Antibody Fv variants against a Dabb family protein

The target was a Dabb family protein from Gemmatimonas sp.: MPMLVHAVYFWLRPDLSDDERASFESNLKALSAIPSQGCYIGTPASTDRPVIDRTYTWALVLLFRDMAEHDAYQVHPAHQQFVAQNKSRWSRVQIYDSE

The starting Fv was: VH: QVQLVQSGAEVKKPGASVKVSCKAFGYTFTDHGMHWVRQAPGQGLEWVGWISDDGDITRYAQKFQGRVTMTRDTSISTAYMELSRLRSDDTAVYYCAREKFLGDGQLDSWGQGTMVTVSS VL: DIQMTQSPSSVSASVGDRVTIACQASQYLDFYLNWYQQRPGKAPQLLIYKARILQSGVPSRFSGSGSGTDFTLTINSLQPEDFATYYCQQDLGYPDTFGGGTKLEIK

Predicted complex (target, then binder):
Amino acid sequence: MPMLVHAVYFWLRPDLSDDERASFESNLKALSAIPSQGCYIGTPASTDRPVIDRTYTWALVLLFRDMAEHDAYQVHPAHQQFVAQNKSRWSRVQIYDSE
Amino acid sequence: QVQLVQSGAEVKKPGASVKVSCKAFGYTFTDHGMHWVRQAPGQGLEWVGWISDDGDITRYAQKFQGRVTMTRDTSISTAYMELSRLRSDDTAVYYCAREKFLGDGQLDSWGQGTMVTVSS
Amino acid sequence: DIQMTQSPSSVSASVGDRVTIACQASQYLDFYLNWYQQRPGKAPQLLIYKARILQSGVPSRFSGSGSGTDFTLTINSLQPEDFATYYCQQDLGYPDTFGGGTKLEIK
Repeated sequence: MPMLVHAVYFWLRPDLSDDERASFESNLKALSAIPSQGCYIGTPASTDRPVIDRTYTWALVLLFRDMAEHDAYQVHPAHQQFVAQNKSRWSRVQIYDSE
Repeated sequence: QVQLVQSGAEVKKPGASVKVSCKAFGYTFTDHGMHWVRQAPGQGLEWVGWISDDGDITRYAQKFQGRVTMTRDTSISTAYMELSRLRSDDTAVYYCAREKFLGDGQLDSWGQGTMVTVSS
Repeated sequence: DIQMTQSPSSVSASVGDRVTIACQASQYLDFYLNWYQQRPGKAPQLLIYKARILQSGVPSRFSGSGSGTDFTLTINSLQPEDFATYYCQQDLGYPDTFGGGTKLEIK
């Protein structure tokens, strides 16, 4: 059964305070409450080969049943709040969607 | 009805500063951030910067970093953009624009624009 | 910074025509793409947000499509008031950069 995999990688600004970094982590983890088929949140693993990009700060990987569930996630109040609180805290975001 | 009313046209010499005001009507000023966008004569739109709804956070395009300051005064529902060390290529119409949702760049209401002319 | 490339830079069309305008981003945006209309001498107005959602009051002849890096604004059955310049804009990350614009002129 095909599933939409929504993988998001965040690079946080280097000038964030410890409180801002902790707040980002807490806000990011709160996204797991939004309906999905799976939600994984992590940081770069210890794997270290030239092909592995370990430069990001946080990863968010969501599994959606279909595009409709993905779209509902995008307009969910918790997602909008996450963006409002944190868009100024990242210097880069990279998204990979696959199915 | 949401409305943004900007201060009048300015003529400045190179090296001077300009401060443009943007007064907000018809919505809760402290619920929305403010963007500033400029447009040189005959040219496209260029994002200048953003100030958060409470004024605590600003972000500026790299080319304006160090020359632009964005502020807001919530007691009079007014946002400001100040641009210093003006050059002739700063000649443009400067718009304020309200973000539709907190933290989003969806600019659903725009001021009428303020022409800033920089000439020697 | 995310670069936004619009094409064409200008297009001539007649009332009643169907017009498409393209916008390409230098990185994947998902749906973080907005469209604006600017009539001569006026401030821009939001037409479409999240790539596909019409702003309140925008006629249904306007539509947006695409996701990722390639986006399209379509105007079906062009009306006299639609002759304007159109801009795309990304809002995934600051600075919220605009495309160079597409000027739609009457033939």

The site spanned a helical stretch of the target, including Q74, H79, A84, K87 and S88, and a strand carrying V93, I95 and D97. CDR-L1 reached both, while CDR-L3 held K87 through a backbone hydrogen bond and a salt bridge. CDR-H2 lay against S88 and the loop residue R13, and CDR-H3 rested on A84.

Antibody residues are marked VH or VL and numbered sequentially along each chain; unmarked residues are the target's. All structures and binding outcomes here were computed, and none was measured in an experiment. Each mutant was made from, and compared with, the best design so far, called the working design.

Predicted binding under VL D91S was severely impaired. This CDR-L3 aspartate had made a backbone hydrogen bond to K87. Serine has the same backbone groups, so the acidic side chain may have helped shape the loop, but the mutant could not be placed reliably enough to tell.

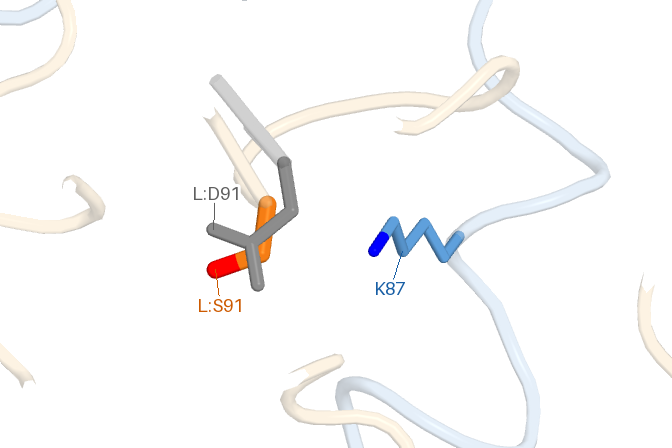
VL D91S beside target K87, with the old side chain in gray, the new one in orange and the target in blue. Here and below, any dashes link polar atoms that lie close in one sampled model; some don't hold up in repeat predictions, and the text doesn't count them.

For VH I57L, the expected binding was weaker than the working design's. The isoleucine, in CDR-H2, had only grazed S88, and leucine merely moves a branch along the side chain. No dependable model of the complex emerged, and that faint contact did not explain the loss.

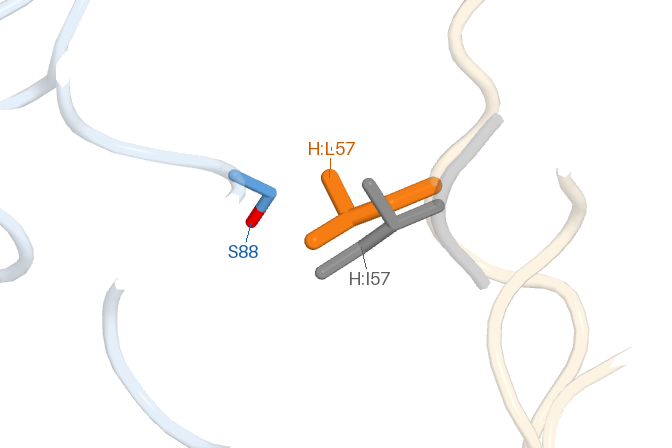
VH I57L beside target S88.

VH D104Y greatly weakened predicted binding. The aspartate sat in CDR-H3, just brushing V83. A bulky aromatic ring may have been hard to fit against the helix, although the mutant's position on the target was too uncertain to show it.

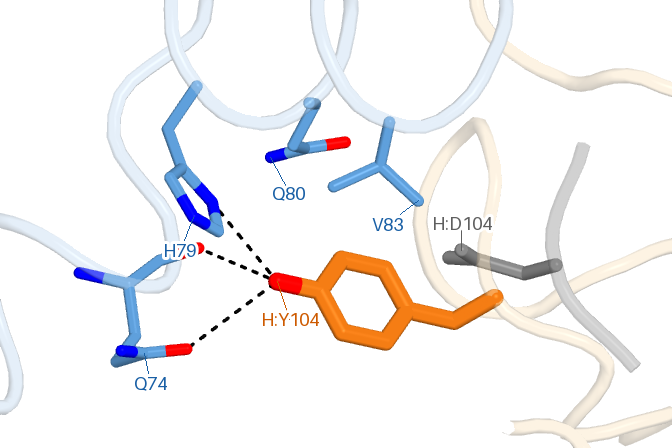
VH D104Y with target Q74, H79, Q80 and V83.

Carrying VH W50Q, the Fv was predicted to bind far worse. The CDR-H2 tryptophan had packed against S88. The mutant gave no trustworthy binding geometry, but a flexible, polar glutamine would plausibly be a poor substitute for the broad, rigid indole.

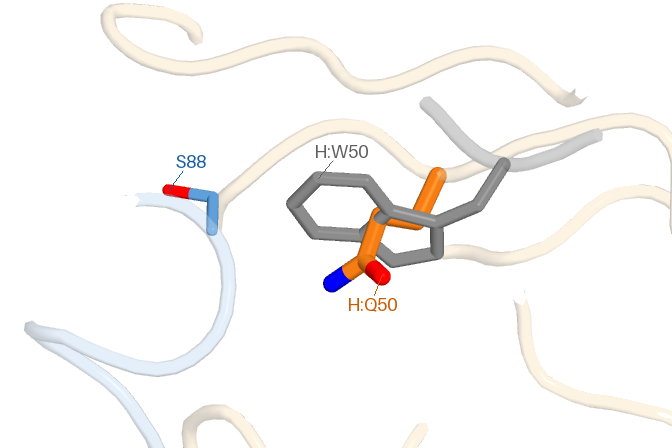
VH W50Q beside target S88.

Modelled binding under VL G93V was greatly improved. The CDR-L3 glycine had scarcely reached K87 and W90, whereas valine packed against target W90, R92 and V93. Its neighbour VL L92 also gained packing on target V93 and I95. The branched side chain probably filled a gap and stiffened the loop against the strand. This mutant became the working design.

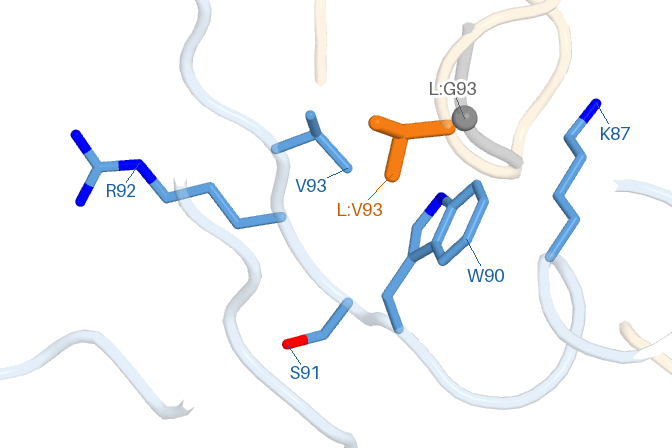
VL G93V with target K87, W90, S91, R92 and V93.

For VL K50I, the expected binding was much weaker than the working design's. The lysine in CDR-L2 had lain against V75, which isoleucine hardly reached, suggesting that length mattered more here than hydrophobicity. Elsewhere, VL D30 replaced VL L92 against I95.

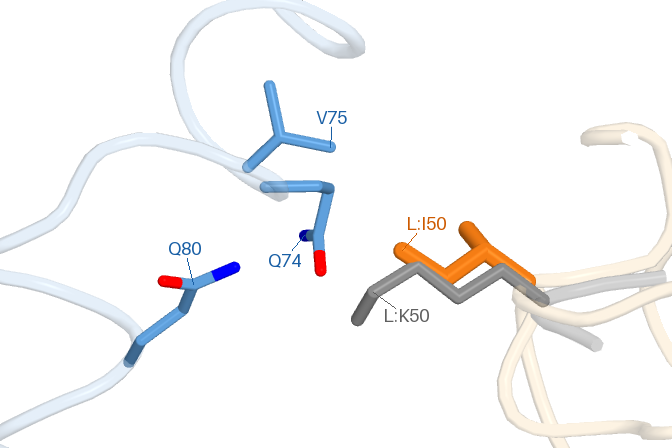
VL K50I with target Q74, V75 and Q80.

VL L92V sharply weakened computed binding. Valine kept this CDR-L3 position's backbone hydrogen bond to W90 and its packing on target V93 but, a carbon shorter, lost I95. New contacts from VL D30 to I95 and from VL F31 to M67 apparently did not make up for the poorer fit.

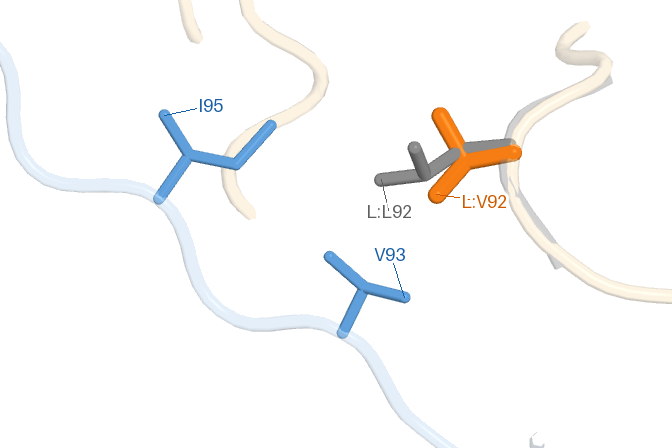
VL L92V with target V93 and I95.

Carrying VH F101K, the Fv was predicted to bind better. The CDR-H3 phenylalanine had only skimmed Q80, and lysine found no lasting partner on the target. Nearby, VH D104 came to pack on K87 while VH L102 left A84. The benefit was therefore probably indirect, perhaps from a resettling of the loop once a little-used aromatic group became polar. The mutation was carried forward.

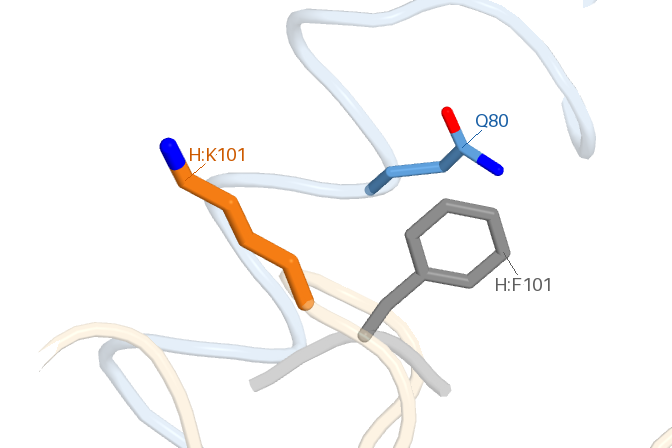
VH F101K beside target Q80.

Predicted binding under VL Q27Y was impaired. Like the CDR-L1 glutamine, tyrosine hydrogen-bonded to the backbone of target V93, and it added packing there and hydrogen bonds to R92 and Q94. However, VL L92 lost I95 and VL V93 lost W90. The ring seemed to gain its own contacts at the expense of CDR-L3.

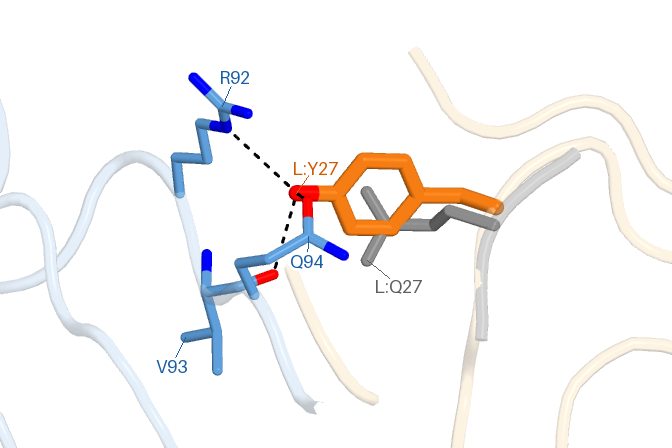
VL Q27Y with target R92, V93 and Q94.

For VL L92F, the expected binding was far weaker than the working design's. Phenylalanine retained the backbone bond to W90 and the packing on target V93, but lost I95. VL Q27 also lost its hydrogen bond to the strand, VL Y28 its packing on D97 and VH D104 its packing on K87, although VL Y32 gained V83. With a smaller and a larger hydrophobic residue both faring badly, leucine's particular shape appeared to matter.

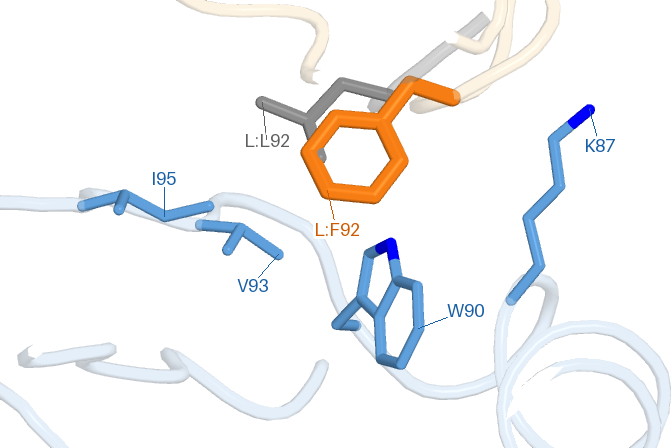
VL L92F with target K87, W90, V93 and I95.

VH R59P greatly weakened modelled binding. The CDR-H2 arginine had packed on R13 and S88 and hydrogen-bonded to the S88 backbone. Proline, which cannot donate a hydrogen bond, kept only the S88 packing. The Fv shifted, picking up contacts with Q85, S91 and Q94, while VH W50 left S88, VH D104 left K87 and VL Q27 lost its backbone partner. The missing bond and proline's constrained backbone may together have unseated it.

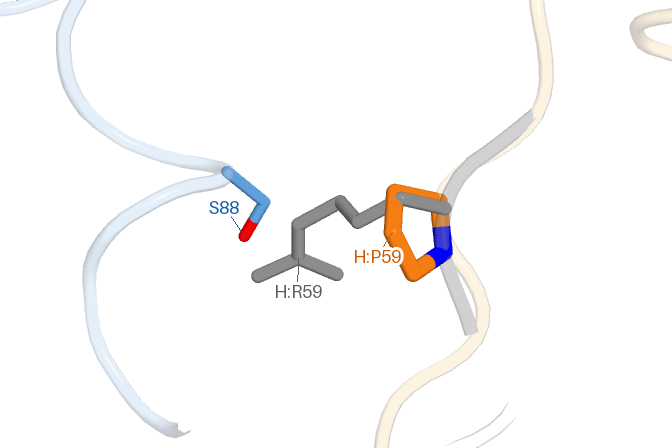
VH R59P beside target S88, with the old binder laid onto the new pose.

Carrying VL D30Q, the Fv was predicted to bind worse. The CDR-L1 aspartate had hydrogen-bonded to H70 and Q74 while lying near the similarly charged D97. Glutamine removed that pairing of charges but kept only the H70 bond. VH G103 gained a backbone bond to K87, while VH D104 lost K87 and VL L92 lost I95. Any relief from repulsion was seemingly outweighed by these rearrangements.

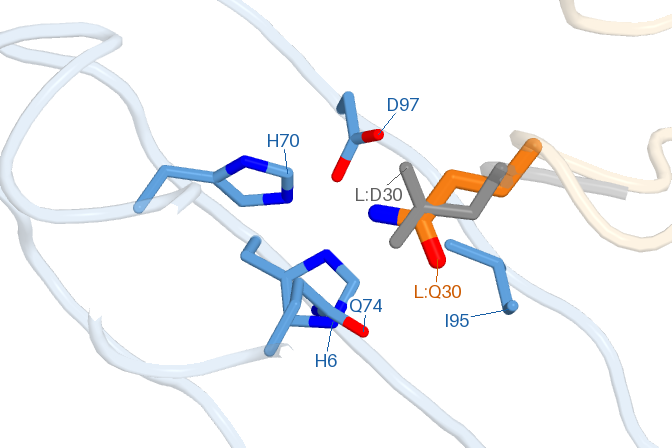
VL D30Q with target H6, H70, Q74, I95 and D97.

Computed binding under VH R59W was impaired. Tryptophan preserved the packing and backbone hydrogen bond at S88 and removed the positive charge beside R13. It also gave up the packing on R13, and VH D104 came off K87. Arginine's reach was probably worth its charge penalty, and keeping the S88 bond may be why tryptophan cost less than proline.

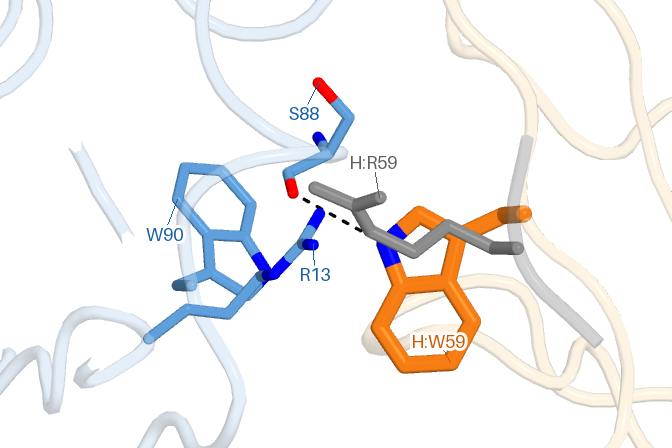
VH R59W with target R13, S88 and W90.

For VH D104P, the expected binding was stronger than the working design's. The aspartate by then packed on A84 and K87, and proline kept both and added V83. A compact, nonpolar ring that restrains CDR-H3 plausibly suited this helical surface, where the much larger tyrosine had not. The gain came despite the loss of VH R59 packing on S88, VL Y28 packing on D97 and the VL D30 bond to H70. The mutation was kept.

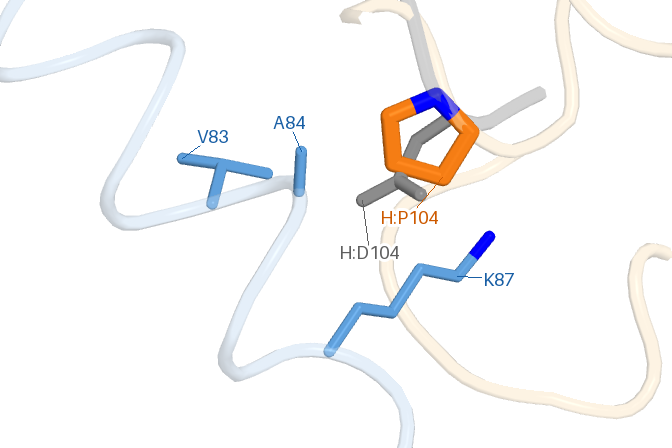
VH D104P with target V83, A84 and K87.

VH G105D weakened predicted binding. The CDR-H3 glycine had made only glancing contact with K87, while aspartate packed against it and formed a salt bridge. Contacts with S88, D97 and Q74 also returned elsewhere, but VH P104 lost K87. The new charge may have added little at a lysine already paired with VL D96, and the loop may have needed glycine's flexibility to seat the proline.

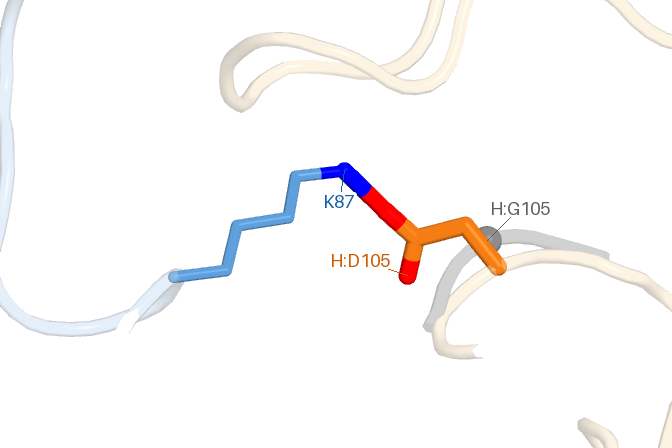
VH G105D beside target K87.

Carrying VL Y94E, the Fv was predicted to bind worse. The CDR-L3 tyrosine had covered both K87 and S88. Glutamate packed on K87 alone and made no salt bridge with it, so aromatic surface was apparently given up for little return.

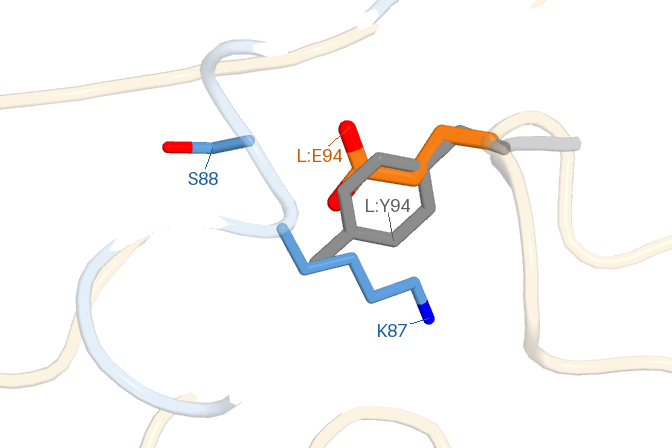
VL Y94E with target K87 and S88.

The best design of the series combined VL G93V with VH F101K/D104P and was predicted to bind far better than the starting Fv, with a confidently modelled interface: VH: QVQLVQSGAEVKKPGASVKVSCKAFGYTFTDHGMHWVRQAPGQGLEWVGWISDDGDITRYAQKFQGRVTMTRDTSISTAYMELSRLRSDDTAVYYCAREKKLGPGQLDSWGQGTMVTVSS VL: DIQMTQSPSSVSASVGDRVTIACQASQYLDFYLNWYQQRPGKAPQLLIYKARILQSGVPSRFSGSGSGTDFTLTINSLQPEDFATYYCQQDLVYPDTFGGGTKLEIK

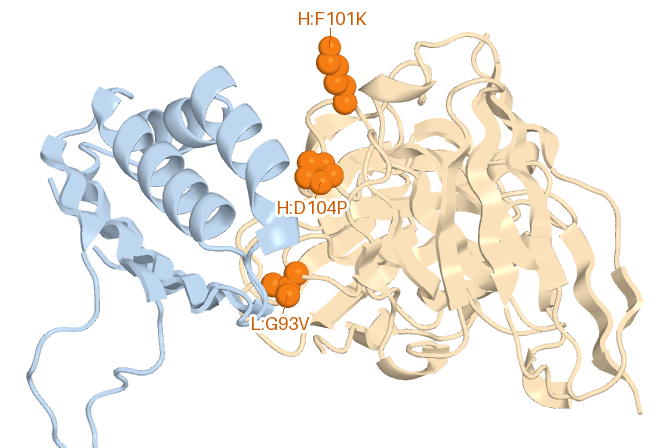
The whole final complex, with the target in pale blue, the Fv in pale orange and the side chains of VL G93V and VH F101K/D104P as orange spheres.

The predictions favored a binder that held the helix and the strand together. Around K87 and S88, that meant aromatic side chains at VH W50 and VL Y94, aspartate at VL D91 and a long hydrogen-bond donor at VH R59. The salt bridge from VL D96 to K87 was present at both start and finish, though never tested by mutation. In CDR-H3, the preference was for a compact VH P104 against V83, A84 and K87, a flexible VH G105 after it and a polar VH K101 off the interface.

Along the strand, the predictions favored closely fitted aliphatic residues: VL L92 against target V93, with its backbone bonded to W90, and VL V93, which finally rested on S91. VL Q27 and VL D30 were better left as they were, as were VH I57 and the long VL K50 on the helical side.

The changes to avoid, on these predictions, were resizing VL L92, exchanging interface aromatics for polar residues, and putting a bulky ring at VH position 104 or proline at VH position 59. Neither removing a like charge near R13 or D97 nor adding an acid near K87 helped, and each of those mutations cost existing packing.